The target, a VOC domain-containing protein or one domain of it: MKRRIALTTLLVADYDAAIAWYTGALGFQVLEDRALGEGKRWVVIGPGSTQDAGLLLAQPADAAQQARIGDQTGGRVDHFLYTDDFWRDHAAMQAFGVEFLETPREEPYGTVAVFRDLYGTKWDLLEPKQ

The starting binder, a nanobody (VHH) of 122 residues: QVQLQESGGGLVQPGGSLRLSCAASGFTFSDYAMSWVRQAPGEGREWVSYINAGGDFTYYARSVKGRFTIARDNVKNTLYLLMDSLKSDDTAVYYCARLGRPKVGGRAEFHWGQGTQVTVSS

The two are predicted to dock like this:
């Protein structure tokens, strides 16, 4: 029996703005996009290369959820994007205009830099040591 | 054929204002979300602002929020960027971009204009 965490929820202000940014800036693909009625959609994005966890895009249902856009973890690094080539992806993301918060670091566990997404959420871009 | 033509750039003093325009043709303008993107010398592109097709949702990068206003006129097929309180850090080529709607398995496609230069200098 195999089990995995398949999806995590990312609160977004607008589906199409988020799709455009994450597929442009991070090279993600739209993995699913289905209408659910009444303006709701089932939208899943991800790198598309590994069948790892995807991000389910969700628009807020109320003001409390709207206040959490960009702040789902209270300012901690929210997501970790692993890569097989840090400098390739770092360069492509910078060329798109992604804001990196530090110069890349060489750590015992890999090459890493923190970046901000569309909503100001912090991510690690990380090439782990093998 | 998609055509986007920016105008309204120029030289301005710090604290000044400019209005950029982007004339769109070759597609149904009111069906597409639009964006302003800027590129400073030696820098990558920065996604400055976004407006959805209907014009009722907008987004701004942290660097410009409160100073810039994006707007669209779906009758005149024109996108605008109203820039107030300009700073030297705003010096860049500003591009109008049409945002594609990717299919499942696809990525966003962007159509870009030629750009208009904005220079903020004392």

The site centred on the target helix running from Asp16 to Gly24 and the strand that follows it, with further contacts near Phe96 and Leu118. The binder's CDR2 lay by the start of that helix, its CDR3 reached across helix and strand, and its framework residues Trp47 and Arg62 met target Trp21 and Glu99, respectively.

Numbering is sequential along each chain and follows no antibody scheme. All structures and outcomes were computed, and none was measured experimentally. Each trial added a mutation to the reference, meaning the best design up to that point.

## Trial 1: F110I

The CDR3 mutation F110I lowered predicted affinity. Binder Phe110 had rested against target Ala20, Gly24 and Phe96, and the isoleucine variant could not be placed reliably. A shorter, branched side chain probably could not span that patch as the ring did.

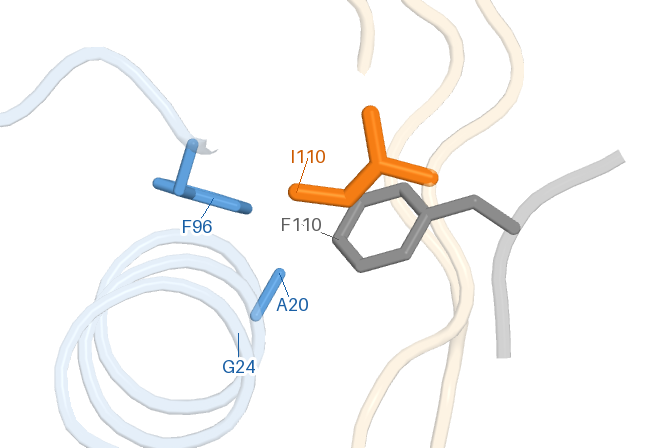
F110I, with the old side chain in gray, the new one in orange, and target Ala20, Gly24 and Phe96 in blue. Here and below, any dashes link polar atoms that lie close in one sampled model; the text follows the consensus of the predictions, so the two can differ.

## Trial 2: P102Y

With P102Y, also in CDR3, predicted affinity was lower. The proline had made nonpolar contact with target Ile19 and Val30, whereas the tyrosine's position was uncertain. Proline is compact and restrains the backbone, so the mutation may have both crowded the site and loosened the loop.

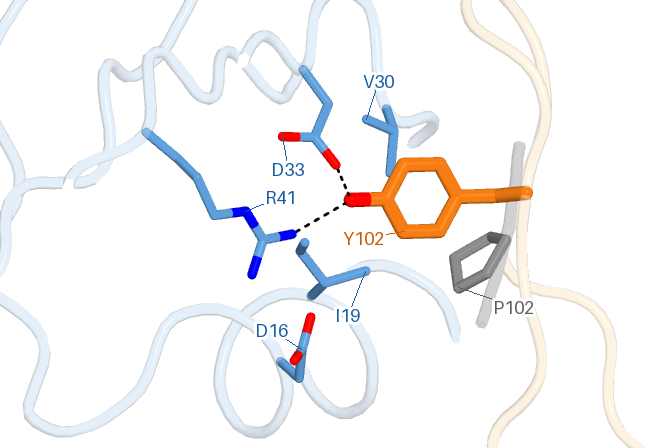
P102Y among target Asp16, Ile19, Val30, Asp33 and Arg41.

## Trial 3: A108E

Predicted affinity fell sharply with A108E. In the reference, this CDR3 alanine lay against target Ala20 and Thr23, and its backbone hydrogen-bonded to Thr23. The variant gave no dependable pose, but a long, charged side chain plausibly lacked room so close to the helix.

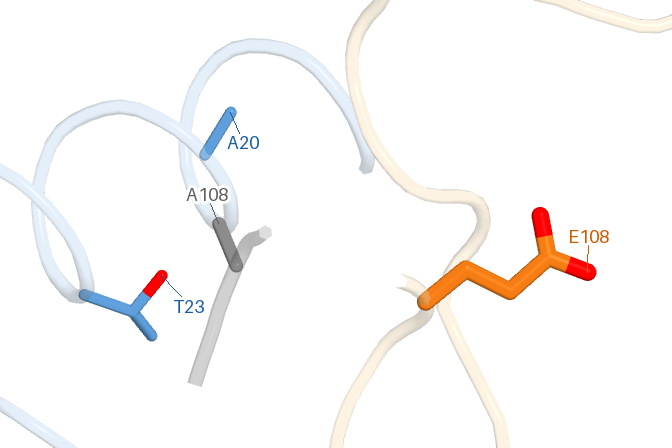
A108E laid onto the reference pose, beside target Ala20 and Thr23.

## Trial 4: G100S

G100S raised predicted affinity and became part of the reference. Neither glycine nor serine at this CDR3 position touched the target consistently. The neighbouring binder Arg101, however, gained a salt bridge to target Asp16, while also approaching the like-charged target Arg41. Serine is less flexible than glycine and may have helped indirectly by shaping the loop.

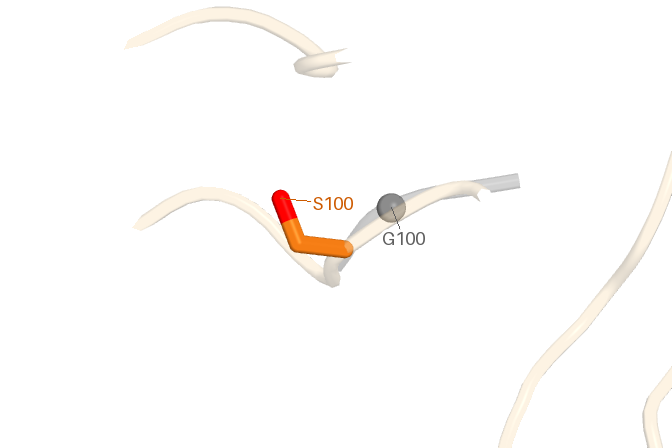
G100S, with no target residue near enough to be drawn.

## Trial 5: Y50N

The CDR2 mutation Y50N gave a much lower predicted affinity. Binder Tyr50 had hydrogen-bonded to the backbone of target Ala17 and leaned on both Ala17 and Ala20. The variant's placement was unreliable. Asparagine can form hydrogen bonds too, but it probably lacked the reach and surface of the ring.

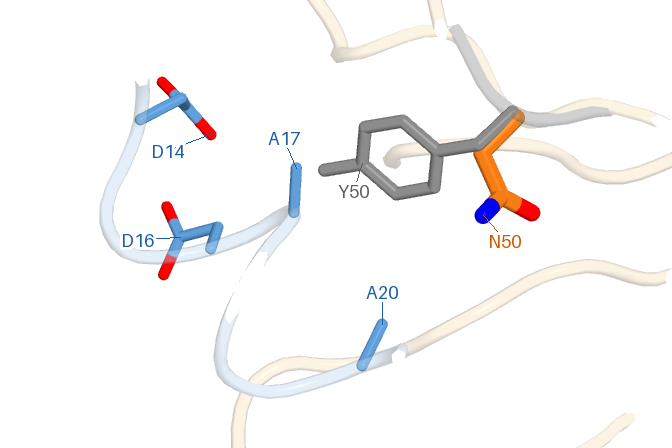
Y50N laid onto the reference pose, near target Asp14, Asp16, Ala17 and Ala20.

## Trial 6: V104H

V104H left predicted affinity far below that of the reference. The CDR3 valine had nestled against Leu31 and Glu32 on the target strand, and no trustworthy arrangement emerged with histidine. Its larger, more polar ring may have fitted poorly there.

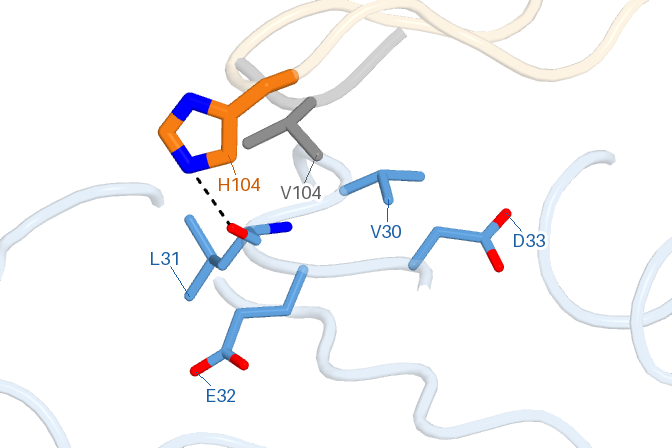
V104H alongside target Val30, Leu31, Glu32 and Asp33.

## Trial 7: F57Y

Predicted affinity was much higher with F57Y in CDR2, so the reference now carried G100S and F57Y. Phenylalanine had touched target Ala13, Asp14 and Ala17, and tyrosine kept the contacts with Ala13 and Asp14. Elsewhere, binder Arg45 in the framework gained a backbone-to-backbone hydrogen bond with target Ala95. The added hydroxyl may have suited this partly polar loop, but it formed no identified hydrogen bond, and the local contacts did not explain so large a gain.

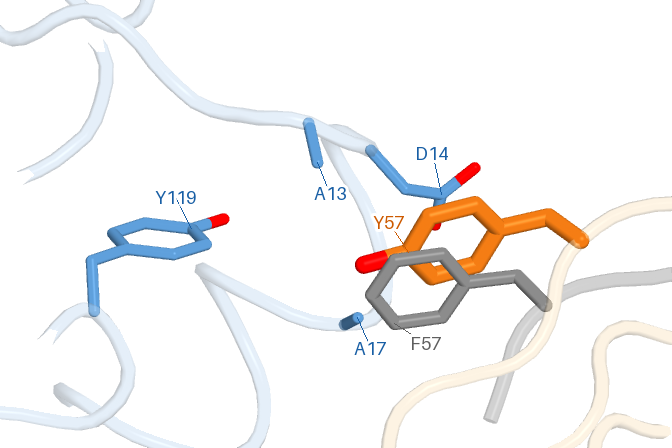
F57Y with target Ala13, Asp14, Ala17 and Tyr119.

## Trial 8: N52Y

N52Y brought a large drop in predicted affinity. This CDR2 asparagine had only grazed target Asp14, and the tyrosine variant could not be positioned with confidence. A light contact need not mean there is spare room, and the ring may have crowded the target or the binder's own loop.

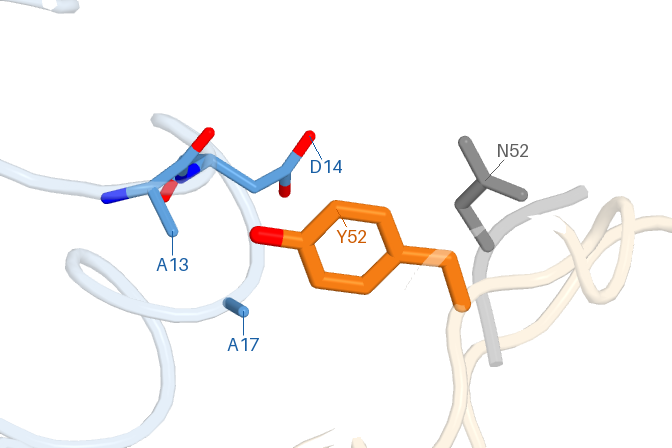
N52Y near target Ala13, Asp14 and Ala17.

## Trial 9: G105S

After G105S in CDR3, predicted affinity was far lower. Serine preserved glycine's backbone-to-backbone hydrogen bond with target Val30, and binder Arg107 even gained a hydrogen bond to the backbone of target Thr23. The contacts therefore did not account for the loss. One possibility is that the loop needed a backbone shape that glycine adopts more easily.

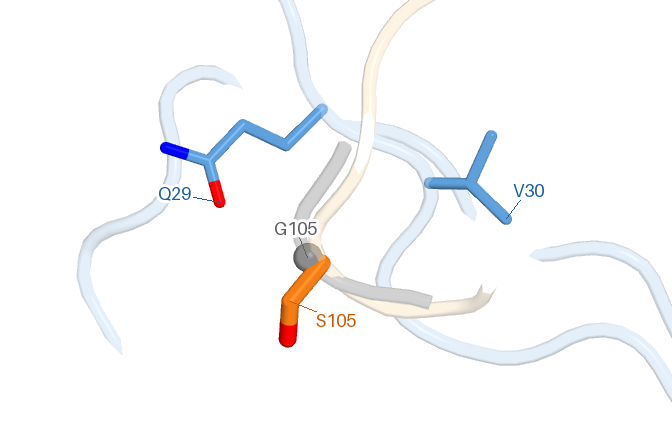
G105S beside target Gln29 and Val30.

## Trial 10: G106V

G106V lowered predicted affinity greatly. Binder Gly106 had also hydrogen-bonded backbone to backbone with target Val30, whereas valine made no lasting target contact. Binder Arg101 lost both its salt bridge to target Asp16 and its proximity to target Arg41, and binder Arg45 changed how it bonded to target Ala95. Added contacts from binder Ala108 and Phe110 to target Thr23 and Gly24 did not compensate. Valine branches right next to the backbone, which may have distorted CDR3.

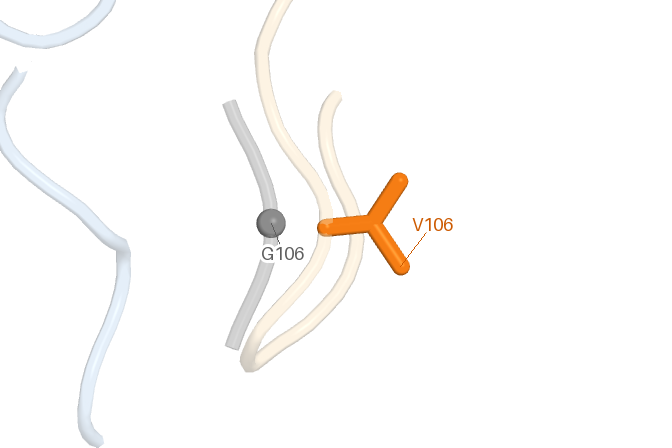
G106V, with no target residue within drawing range.

## Trial 11: Y57E

Predicted affinity dropped steeply with Y57E. Glutamate still touched target Asp14 but gave up tyrosine's contact with Ala13, while binder Tyr59 picked up a contact with target Tyr119. Losing the ring and placing a negative charge beside an aspartate were both plausible costs, which this trial could not separate.

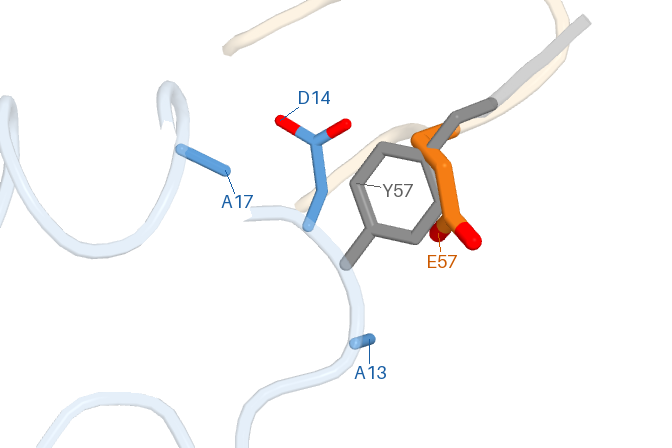
Y57E next to target Ala13, Asp14 and Ala17.

## Trial 12: G106L

The G106L variant had lower predicted affinity than the reference. Leucine kept the backbone hydrogen bond with target Val30, and binder Arg45 gained one with the backbone of target Gly97, so the contacts showed no clear cause. Leucine branches farther from the backbone than valine, which might explain its milder penalty.

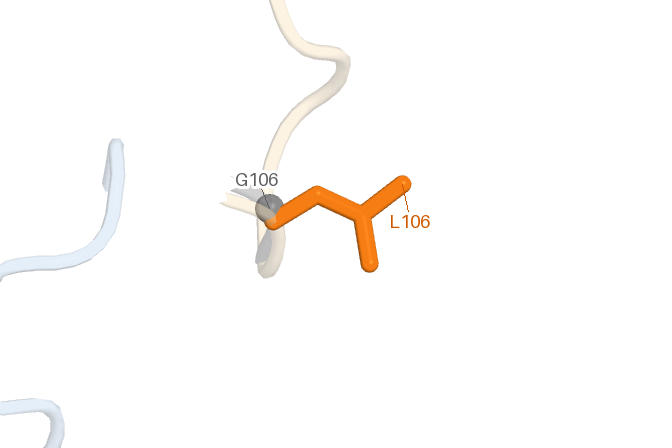
G106L, with no target residue close enough to appear.

## Trial 13: R101K

R101K left predicted affinity essentially unchanged, and the reference kept its arginine. Lysine only brushed target Asp16, losing the salt bridge, but the close approach of like charges at target Arg41 also disappeared. The lost attraction and relieved repulsion may have roughly cancelled. Binder Arg45 again gained a backbone hydrogen bond with target Gly97.

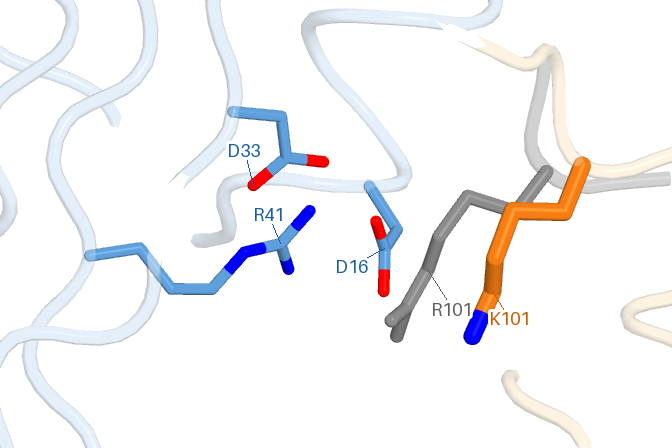
R101K with target Asp16, Asp33 and Arg41.

## Trial 14: R107W

A much lower predicted affinity followed R107W in CDR3. Arginine had lain against target Thr23 and Gly27 and hydrogen-bonded to the Gly27 backbone. Tryptophan instead touched only target Gln29. Its rigid ring probably could not reach that backbone as arginine's long, flexible side chain had.

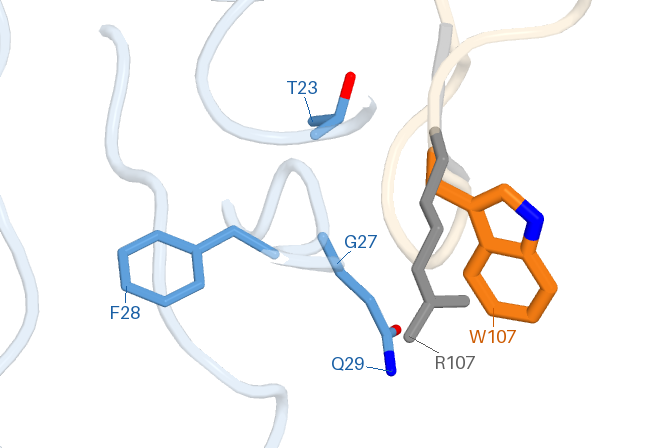
R107W by target Thr23, Gly27, Phe28 and Gln29.

## Trial 15: G106E

With G106E, predicted affinity stayed about level, and the mutation was not carried forward. Glutamate maintained the backbone hydrogen bond with target Val30. Glycine was thus not essential at binder position 106, and size alone could not explain the valine and leucine results. A polar side chain, unbranched near the backbone, may have been easier to accommodate facing solvent.

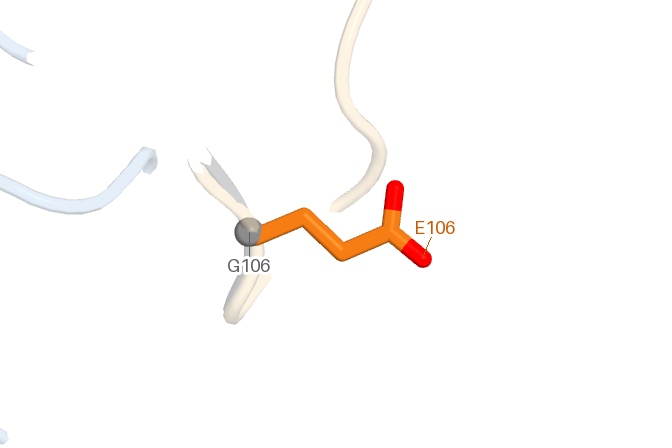
G106E, with no target residue near enough to show.

## Trial 16: R101Q

R101Q gave higher predicted affinity and entered the reference. Glutamine replaced the salt bridge to target Asp16 with a hydrogen bond and close packing, and it put no positive charge near target Arg41. Arginine had held Asp16 at the likely cost of repulsion, and lysine had largely given up both. Glutamine seemed to keep the useful contact without that cost.

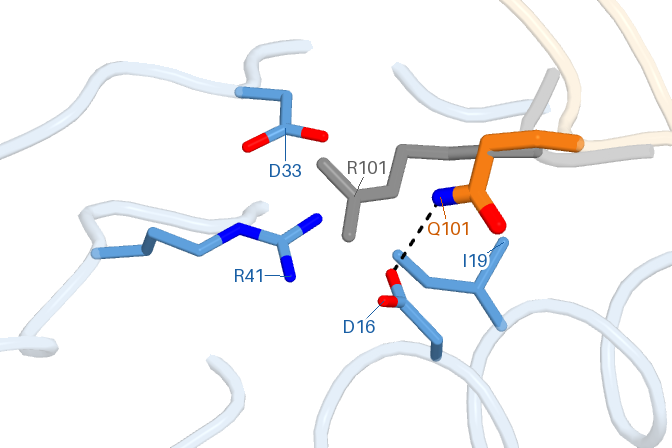
R101Q amid target Asp16, Ile19, Asp33 and Arg41.

## The final design

The best design combined F57Y, G100S and R101Q. Its predicted affinity was far higher than that of the starting binder, and its interface was modelled with confidence.

Its sequence: QVQLQESGGGLVQPGGSLRLSCAASGFTFSDYAMSWVRQAPGEGREWVSYINAGGDYTYYARSVKGRFTIARDNVKNTLYLLMDSLKSDDTAVYYCARLSQPKVGGRAEFHWGQGTQVTVSS

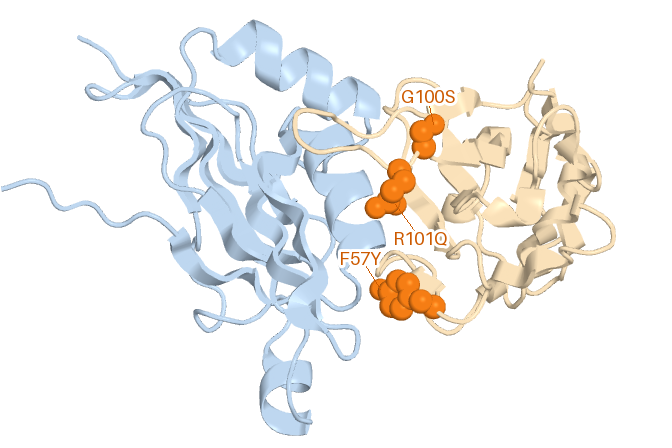
The whole final complex, with the target in pale blue, the binder in pale orange, and the side chains changed by F57Y, G100S and R101Q as orange spheres.

## What this target wanted from a binder

Around the start of the target helix, the predictions favored aromatic residues in CDR2: Tyr50 against target Ala17, and Tyr57 against target Ala13 and Asp14. At binder position 101 they favored a neutral hydrogen-bonding side chain that could engage target Asp16 without repelling Arg41. Serine was preferred to glycine at binder position 100, probably for its effect on the loop.

Along the helix and strand, the predictions favored compact side chains at binder Pro102, Val104 and Ala108, an aromatic ring at Phe110 facing target Phe96, and a long hydrogen-bond donor at binder Arg107 reaching the backbone of target Gly27 and Phe28. Binder positions 105 and 106 held target Val30 through their backbones. Glycine was preferred to serine at 105, while glycine and glutamate served about equally at 106. Binder Arg45, Trp47, Tyr59 and Arg62 also contacted the target, but their preferences went untested.

The changes to avoid in the binder, according to the predictions, were added bulk at 52, 102, 104 or 108, loss of the ring at 50 or 110, a negative charge at 57, tryptophan at 107, and branched hydrophobic side chains at 106.